The starting design is a 68-residue minibinder, set against an ATPase from Erythrobacteraceae with its first and third helices making most of the contact.

Target sequence: MADYLITGCSGGGKSTLIAELADRRFRIVTEPGRRLIADGITPWDDLRGFLLAAVDTARADLEIHRSTREPVFYDRGLIDALAGLERLGSGSVMDMLGSGRPYEGLVFIAPPWPEIHATDTDRQHAFDEAVEEYRHLAKLLPALGYRPVELPRTSVAERAALVLNALGI

Starting binder: SNESDTRFYFNYYVADIVDSADELDDMWEEFPKLTNAQKSEAMVKLAREGLDADELRKYIEKLAKENQ

Predicted structure:
């Protein structure tokens, strides 16, 4: 199986990298939460219900690609959705995930990127949340047995090259 | 809090659509009386149509006027 998770903080350039990989003809799976929102299921209506649906969607995405032998890049996924439930007090990601390992061991993580986020003091709050997201993921992934690989703060082409080189493809 | 967590997950899933979490935070602060139903409607519109920041702001402004 060749299921690769790409996760990380909001605004760290993750979506641009996903688009670049799609342009290079790799198979990508779009973000579960974004698809739910497009279907009318939003966190403003029912946050816990939204996260439960994101878990179900992420599991279905992996099942669809169970027999796929080519690389599949996931724009966030099951671990991100379970982390959300953990934040709400629904248990640990470790317990909810169980003994399965849904993605390959290398997980690419978009770090906070001050040069493209911070604009003034009124907007520092969103950047601080991005740093907190990153720090949490950076601790969570090794605890689950994954090896996080930080995406460089470089061009999208260089980011894509790093990912593909790390995977030998 | 539930509101804080909801705002966090809004930014988590939507910031990449409009290229800037900062612009999203500005929009919500500009229209602080939007209901959760109106925020959900804007979020759905954004996710379905891929609005840029100007288009999203105009849509949010339209929703805010409906409160009057």
């Amino acid at each position: 199986m060749a299921d690769y998770l790409i996760t990380g903080c909001s605004g760290g350039g993750k979506s641009t990298l996903i688009a670049e990989l799609a342009d290079r003809r790799f198979r990508i799976v779009t973000e579960p939460g974004r698809r739910l929102i497009a279907d009318g299921i939003t966190p403003w209506d029912d946050l816990r219900g939204f996260l439960l649906a994101a878990v179900d969607t992420a599991r279905a995405d992996l099942e669809i690609h169970r027999s796929t032998r080519e690389p599949v890049f996931y724009d966030r996924g099951l671990i991100d959705a379970l982390a959300g439930l953990e934040r709400l007090g629904s248990g640990s990601v470790m317990d909810m995930l169980g003994s399965g390992r849904p993605y390959e061991g290398l997980v690419f993580i978009a770090p906070p990127w001050p040069e493209i986020h911070a604009t003034d003091t009124d907007r520092q709050h969103a950047f601080d949340e991005a740093v907190e997201e990153y720090r949490h993921l950076a601790k969570l992934l090794p605890a689950l047995g994954y090896r996080p690989v930080e995406l460089p703060r470089t061009s999208v082409a260089e980011r894509a090259a790093l990912v593909l080189n790390a995977l030998g493809i | 809090s539930n509101e804080s967590d909801t705002r966090f997950y809004f930014n988590y899933y939507v910031a990449d659509i409009v290229d800037s979490a900062d612009e999203l935070d500005d929009m919500w602060e500009e229209f602080p009386k939007l209901t959760n139903a109106q925020k959900s409607e804007a979020m759905v519109k954004l996710a379905r149509e891929g609005l840029d920041a100007d288009e999203l702001r105009k849509y949010i402004e339209k929703l805010a006027k409906e409160n009057q």

Helix 1 lays a row of aromatics along the target: Phe8 against Arg87 and Glu133, Tyr9 against Leu47 and Leu51, Phe10 against Trp44, Tyr12 against Arg76, and Tyr13 against Phe50. Helix 3 covers the target's stretch from Ile37 to Asp45, while helix 2 reaches its Arg123. All structures here are computed, and every verdict on binding is a prediction from a modeled interface, with nothing measured.

The first mutant changes Asp22 to Thr, and predicted binding is about the same. Both side chains rest against the target's Arg123, which suggests that this helix 2 contact does not need a negative charge. The starting design remains the running best.

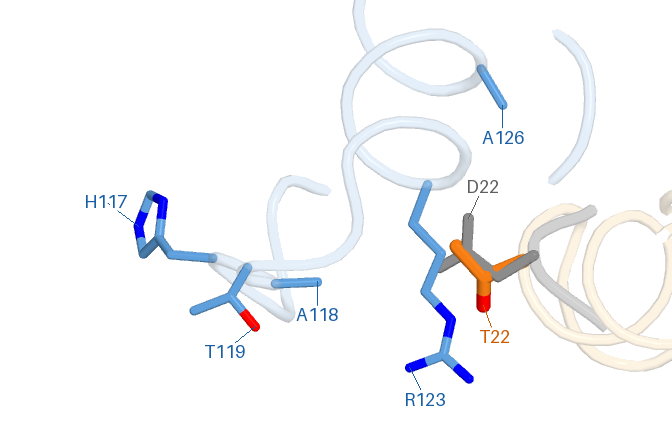
Asp22 to Thr near the target's Arg123 and His117, with the old side chain gray, the new one orange and target residues blue. Here and below, any dashes link polar atoms that lie close in one sampled model; the text follows the consensus of the predictions, so the two can differ.

Changing Glu3 to Arg leaves predicted affinity level too. The glutamate, at the start of helix 1, touches the target's Trp44, whereas the arginine finds no lasting partner. That contact appears dispensable, and the mutation is not kept.

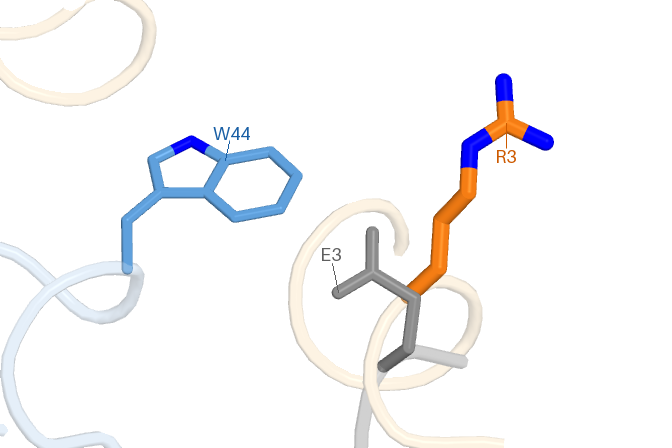
Glu3 to Arg, shown with the target's Trp44.

Phe8 to Tyr, Phe10 to Lys and Asn36 to Asp together rank alongside the starting design. Tyr8 gives up the target's Arg87 but reaches Glu129 and hydrogen-bonds to Glu133. Lys10 and Asp36 both stay against the target's Trp44, while the binder's Glu3 and Thr6 lose it. Gains and losses may cancel, and none of the mutations is kept.

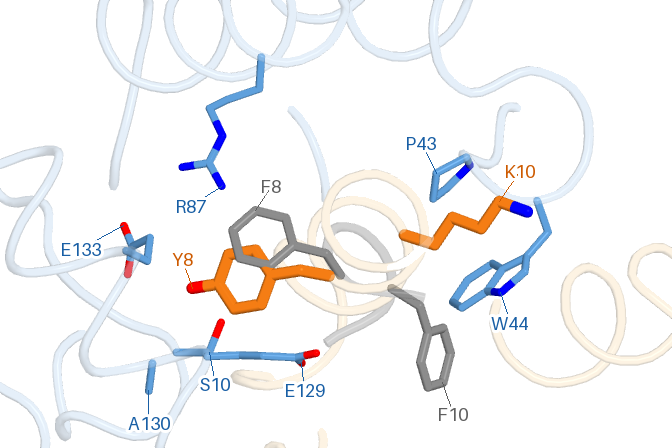
Phe8 to Tyr and Phe10 to Lys, with target residues including Trp44, Arg87, Glu129 and Glu133.

With Val44 to Thr, in helix 3, predicted binding is much stronger. Valine only grazes the target's Ile37, Ala38, Gly40 and Thr42. Threonine has nearly the same shape but swaps a methyl for a hydroxyl, which hydrogen-bonds to the backbone of Ile37. Satisfying that backbone without adding bulk is the likely benefit. Helix 1 adjusts too, with Thr6 gaining a backbone hydrogen bond to the target's Trp44. This mutant becomes the running best.

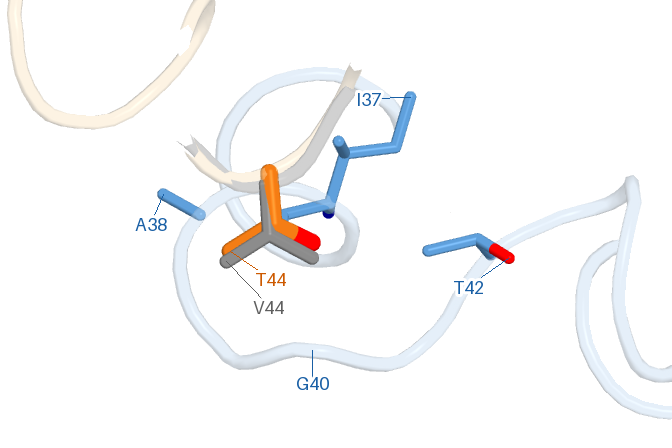
Val44 to Thr beside the target's Ile37, Ala38, Gly40 and Thr42.

The combination of Thr6 to Ser, Ala21 to Tyr and Asp22 to Ser scores far below the running best. No reliable binding arrangement emerges, so there are no new contacts to read. Beforehand, Thr6 lies against the target's Trp44, Ala21 nestles among Trp113, Ala126 and Phe127, and Asp22 only skims His117 and Arg123. The loss cannot be assigned to any one mutation.

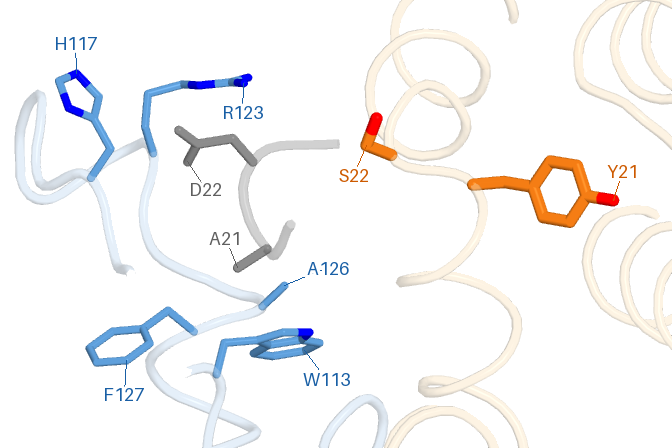
Ala21 to Tyr and Asp22 to Ser, laid onto the earlier pose near the target's Trp113, Arg123 and Phe127.

For Trp28 to Tyr, predicted affinity is much lower. This helix 2 tryptophan has no consistent contact with the target. The tyrosine does reach the target's Trp44, but the binder shifts, and its Thr6 and Tyr9 lose their own hold on that ring. Perhaps the larger tryptophan supports the binder's shape from within. The mutation is dropped.

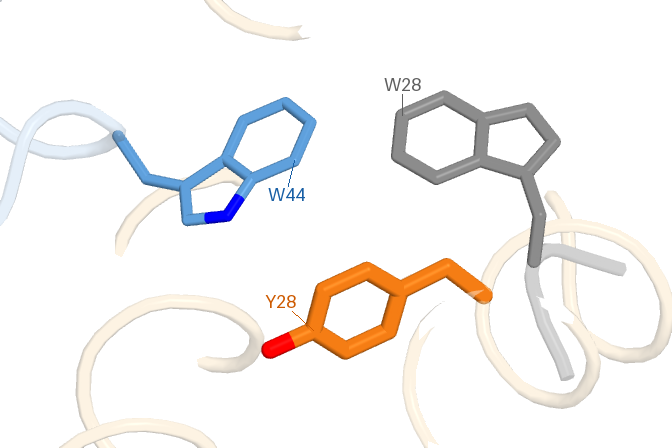
Trp28 to Tyr near the target's Trp44, with the old binder laid onto the new pose.

Next comes Ser40 to Gln, which ranks far lower than the running best. The helix 3 serine hydrogen-bonds to the target's Thr42. Glutamine still touches Thr42 but bonds to the backbone of the target's Gly40 instead, and the binder's Asn36 loses contact with Trp44. The longer side chain probably fits poorly where helix 3 runs so close to this loop, so serine stays.

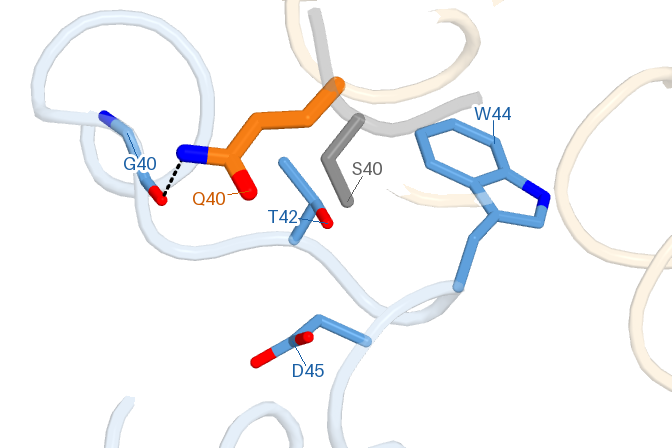
Ser40 to Gln beside the target's Gly40, Thr42, Trp44 and Asp45.

Turning Ser4 to Ile makes no real difference to predicted binding. The serine hydrogen-bonds to the target's Arg87, which an isoleucine side chain cannot do, and no steady contact replaces it. A bond at this end of helix 1 seems to be worth little. The running best is unchanged.

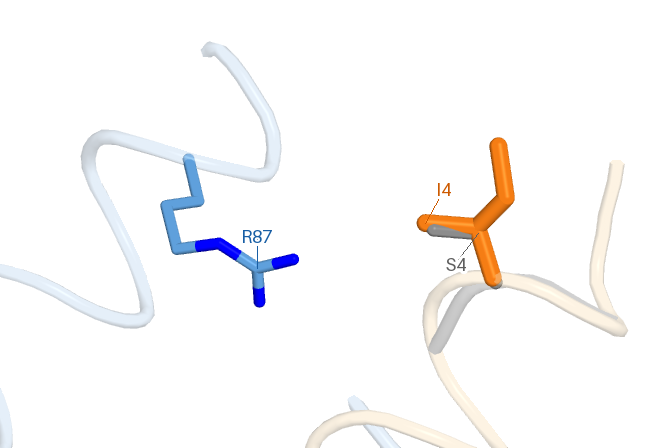
Ser4 to Ile, shown with the target's Arg87.

When the mutation is Met43 to Asp, predicted binding is far weaker. The helix 3 methionine lies against the target's Trp44, and with aspartate the complex has no dependable pose. A short, charged side chain is a poor substitute for a greasy one beside an aromatic ring, and the cost of shielding that charge from water may be the problem. Methionine is retained.

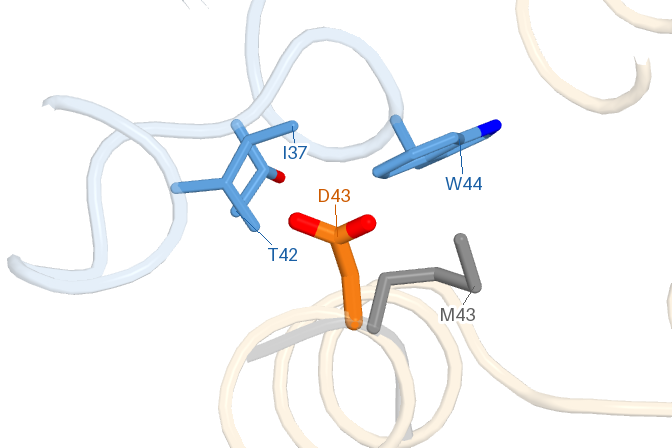
Met43 to Asp, laid onto the earlier pose beside the target's Ile37, Thr42 and Trp44.

A mutant carrying Tyr12 to Gln, Asp25 to Ser and Lys39 to Phe scores well below the running best, a large drop. In the running best, Tyr12 hydrogen-bonds to the target's Arg76 and touches Glu133, Asp25 bonds to the backbone of Ala126, and Lys39 leans on Trp44. With all three helices altered and no trustworthy placement for the mutant, the cause remains open.

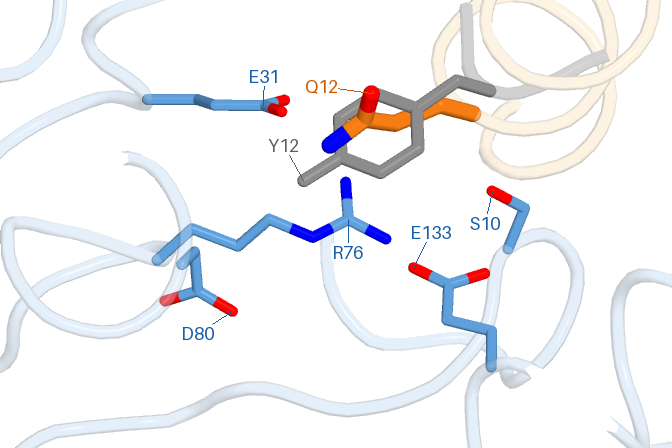
Tyr12 to Gln among the target's Glu31, Arg76, Asp80 and Glu133.

Ala21 to Glu ranks about even with the running best. Alanine sits against the target's Trp113, Ala126 and Phe127. Glutamate keeps Phe127, hydrogen-bonds to its backbone and reaches Ile116, but the binder's Leu24 loses Trp113 and its Asp25 loses the bond to Ala126. It looks like a fair exchange, and it is not carried forward.

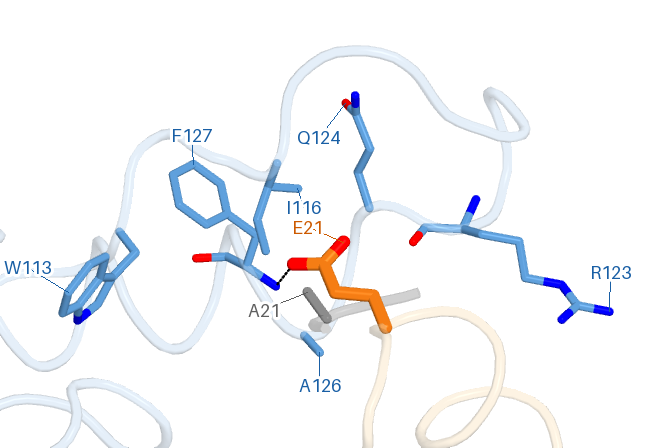
Ala21 to Glu near the target's Trp113, Ile116, Ala126 and Phe127.

At the same position, Ala21 to Val gives much lower predicted affinity. The binder can no longer be placed with confidence. Size alone is an unlikely reason, since the longer glutamate is tolerated. Valine branches right next to the backbone, which may crowd the target or unsettle helix 2. It is discarded.

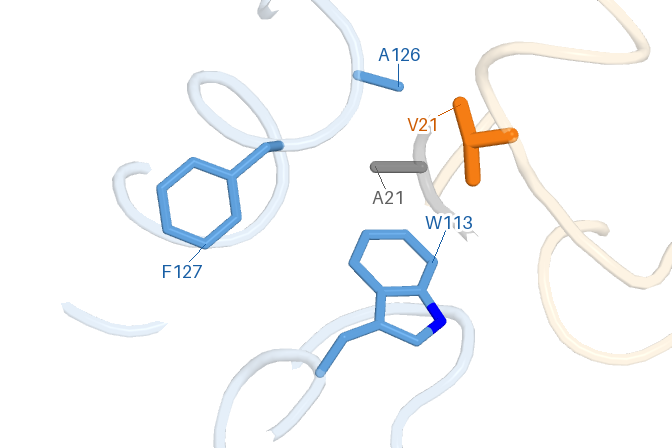
Ala21 to Val, laid onto the earlier pose beside the target's Trp113, Ala126 and Phe127.

Bringing together Tyr12 to Met, Ala21 to Tyr and Gly50 to Asp makes predicted binding stronger. Met12 stays against the target's Arg76, though without the hydrogen bond or the contact with Glu133. Tyr21 hydrogen-bonds to the backbone of the target's Ser10 and Gly11 while touching Glu115, Ala126, Phe127 and Ala130. In a binder loop where glycine had no regular partner, Asp50 forms a salt bridge with the target's Arg34.

The new contacts are plausible contributors, but no mutation can take the credit alone. Tyr21 also appeared in a mutant that ranked far lower, so its company evidently matters. All three mutations join Thr44 in the new running best.

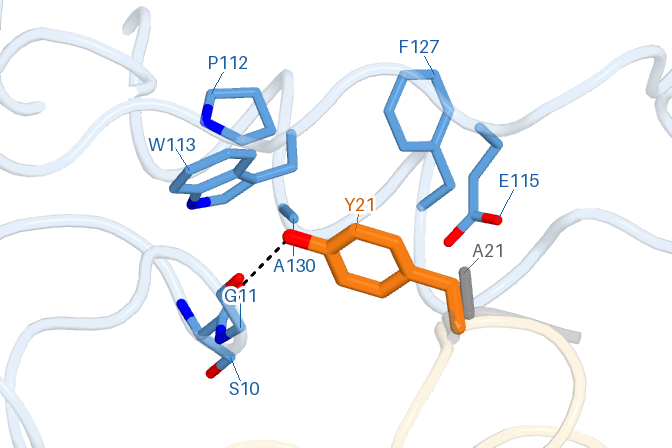
Ala21 to Tyr among the target's Ser10, Gly11, Glu115, Phe127 and Ala130.

With Arg7 to Pro, Asp16 to Glu and Phe31 to His, the design ranks far lower. Arg7 had hydrogen-bonded to the target's His125, Asp16 had bonded to Ser15, and Phe31 had rested on Trp44. The mutant yields no convincing pose. Proline tends to disrupt helices, making it a suspect, but these mutations are not tested separately and all are set aside.

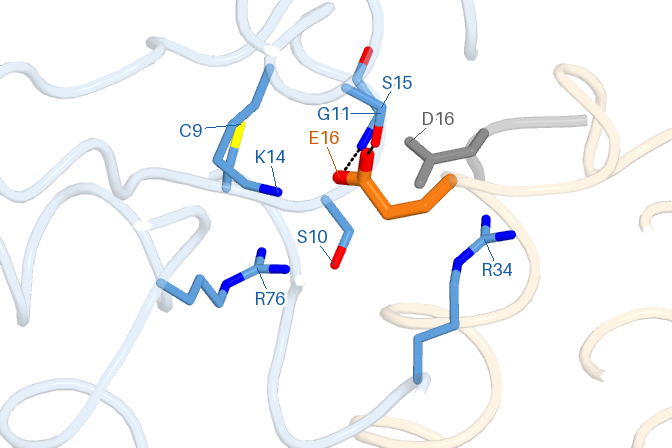
Asp16 to Glu near the target's Gly11, Lys14, Ser15 and Arg34.

Predicted affinity holds steady for Arg48 to Lys, in helix 3. Lysine keeps the contact with the target's Ala38 but loses arginine's hydrogen bond to its backbone, while the binder's Thr44 picks up a touch on Ala38. The bond seems optional, and the running best stands.

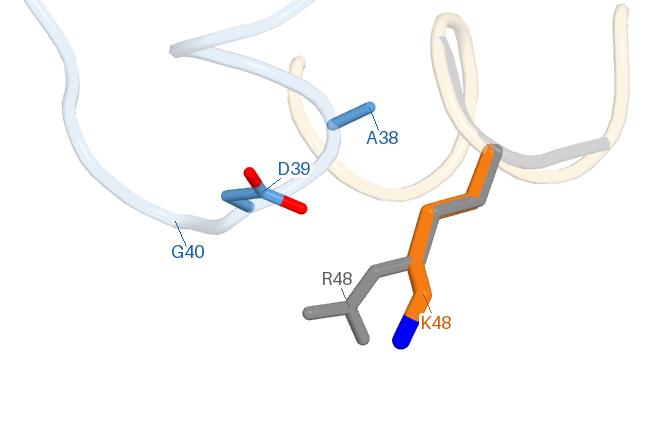
Arg48 to Lys beside the target's Ala38, Asp39 and Gly40.

Met12 to Arg, Asp19 to Lys and Glu30 to Leu together score on a par with the running best. Arg12 forms a salt bridge with the target's Glu133 but also brings its positive charge close to Arg76, so attraction and repulsion may offset each other. Positions 19 and 30 of the binder make no sustained target contact before or after. None of the mutations is adopted.

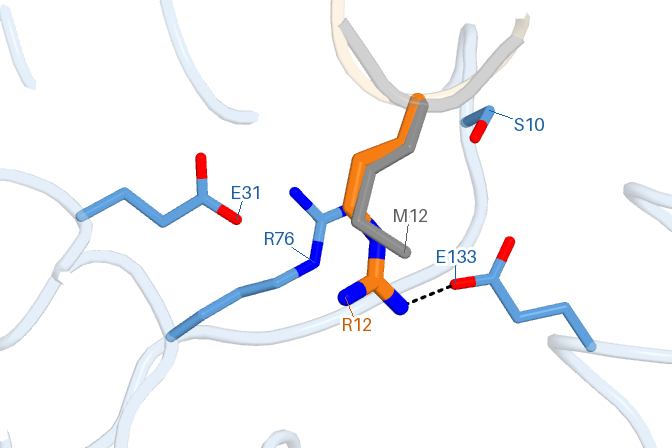
Met12 to Arg among the target's Ser10, Glu31, Arg76 and Glu133.

Changing Ala15 to Leu makes predicted binding weaker. Alanine touches the target's Ser10, and leucine extends to Gly11 as well. Elsewhere on helix 1, however, Arg7, Phe8 and Tyr13 lose contact with the target's His125, Glu129 and Phe50, respectively. The extra bulk may nudge the helix out of its seat, and alanine is kept.

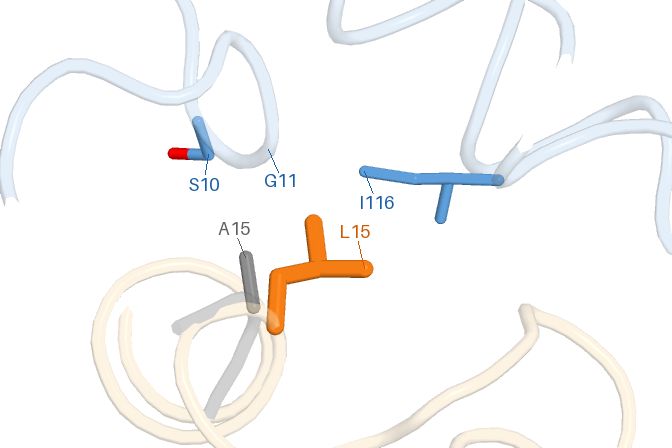
Ala15 to Leu beside the target's Ser10, Gly11 and Ile116.

The best design overall carries Val44 to Thr, Tyr12 to Met, Ala21 to Tyr and Gly50 to Asp. Its modeled interface is confident, and its predicted binding is far stronger than the starting design's.

Final binder: SNESDTRFYFNMYVADIVDSYDELDDMWEEFPKLTNAQKSEAMTKLAREDLDADELRKYIEKLAKENQ

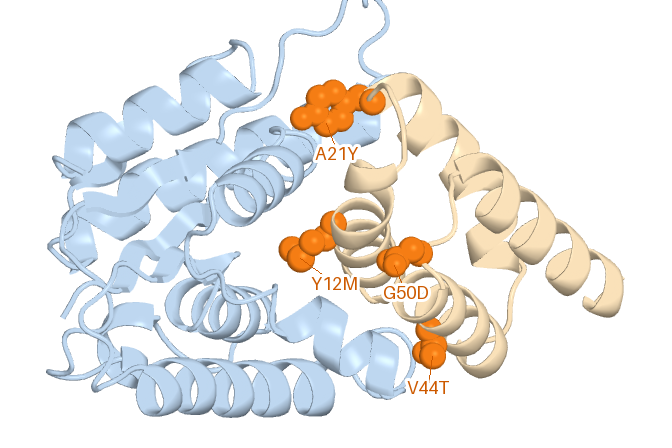
The final complex, with the target pale blue, the binder pale orange and side chains that differ from the start as orange spheres.

For this target, the predictions favor a close fit along helix 3: threonine at binder position 44 to bond with the backbone of the target's Ile37, a small serine at 40 for its Thr42, and a hydrophobic methionine at 43 for its Trp44. On helix 1, the modeled interface rests on aromatics at 8, 9 and 13, with a small alanine preferred at 15. Tryptophan is favored at 28, despite making no steady target contact. Met12 by the target's Arg76, Tyr21 reaching its Ser10 and Gly11, and Asp50 paired with its Arg34 are supported as a set.

Binder positions 3, 4, 22 and 48 tolerate the single changes tried. The predictions argue against aspartate at 43, valine at 21, tyrosine at 28, and added bulk at 15 or 40, where a new local contact comes with the loss of others nearby.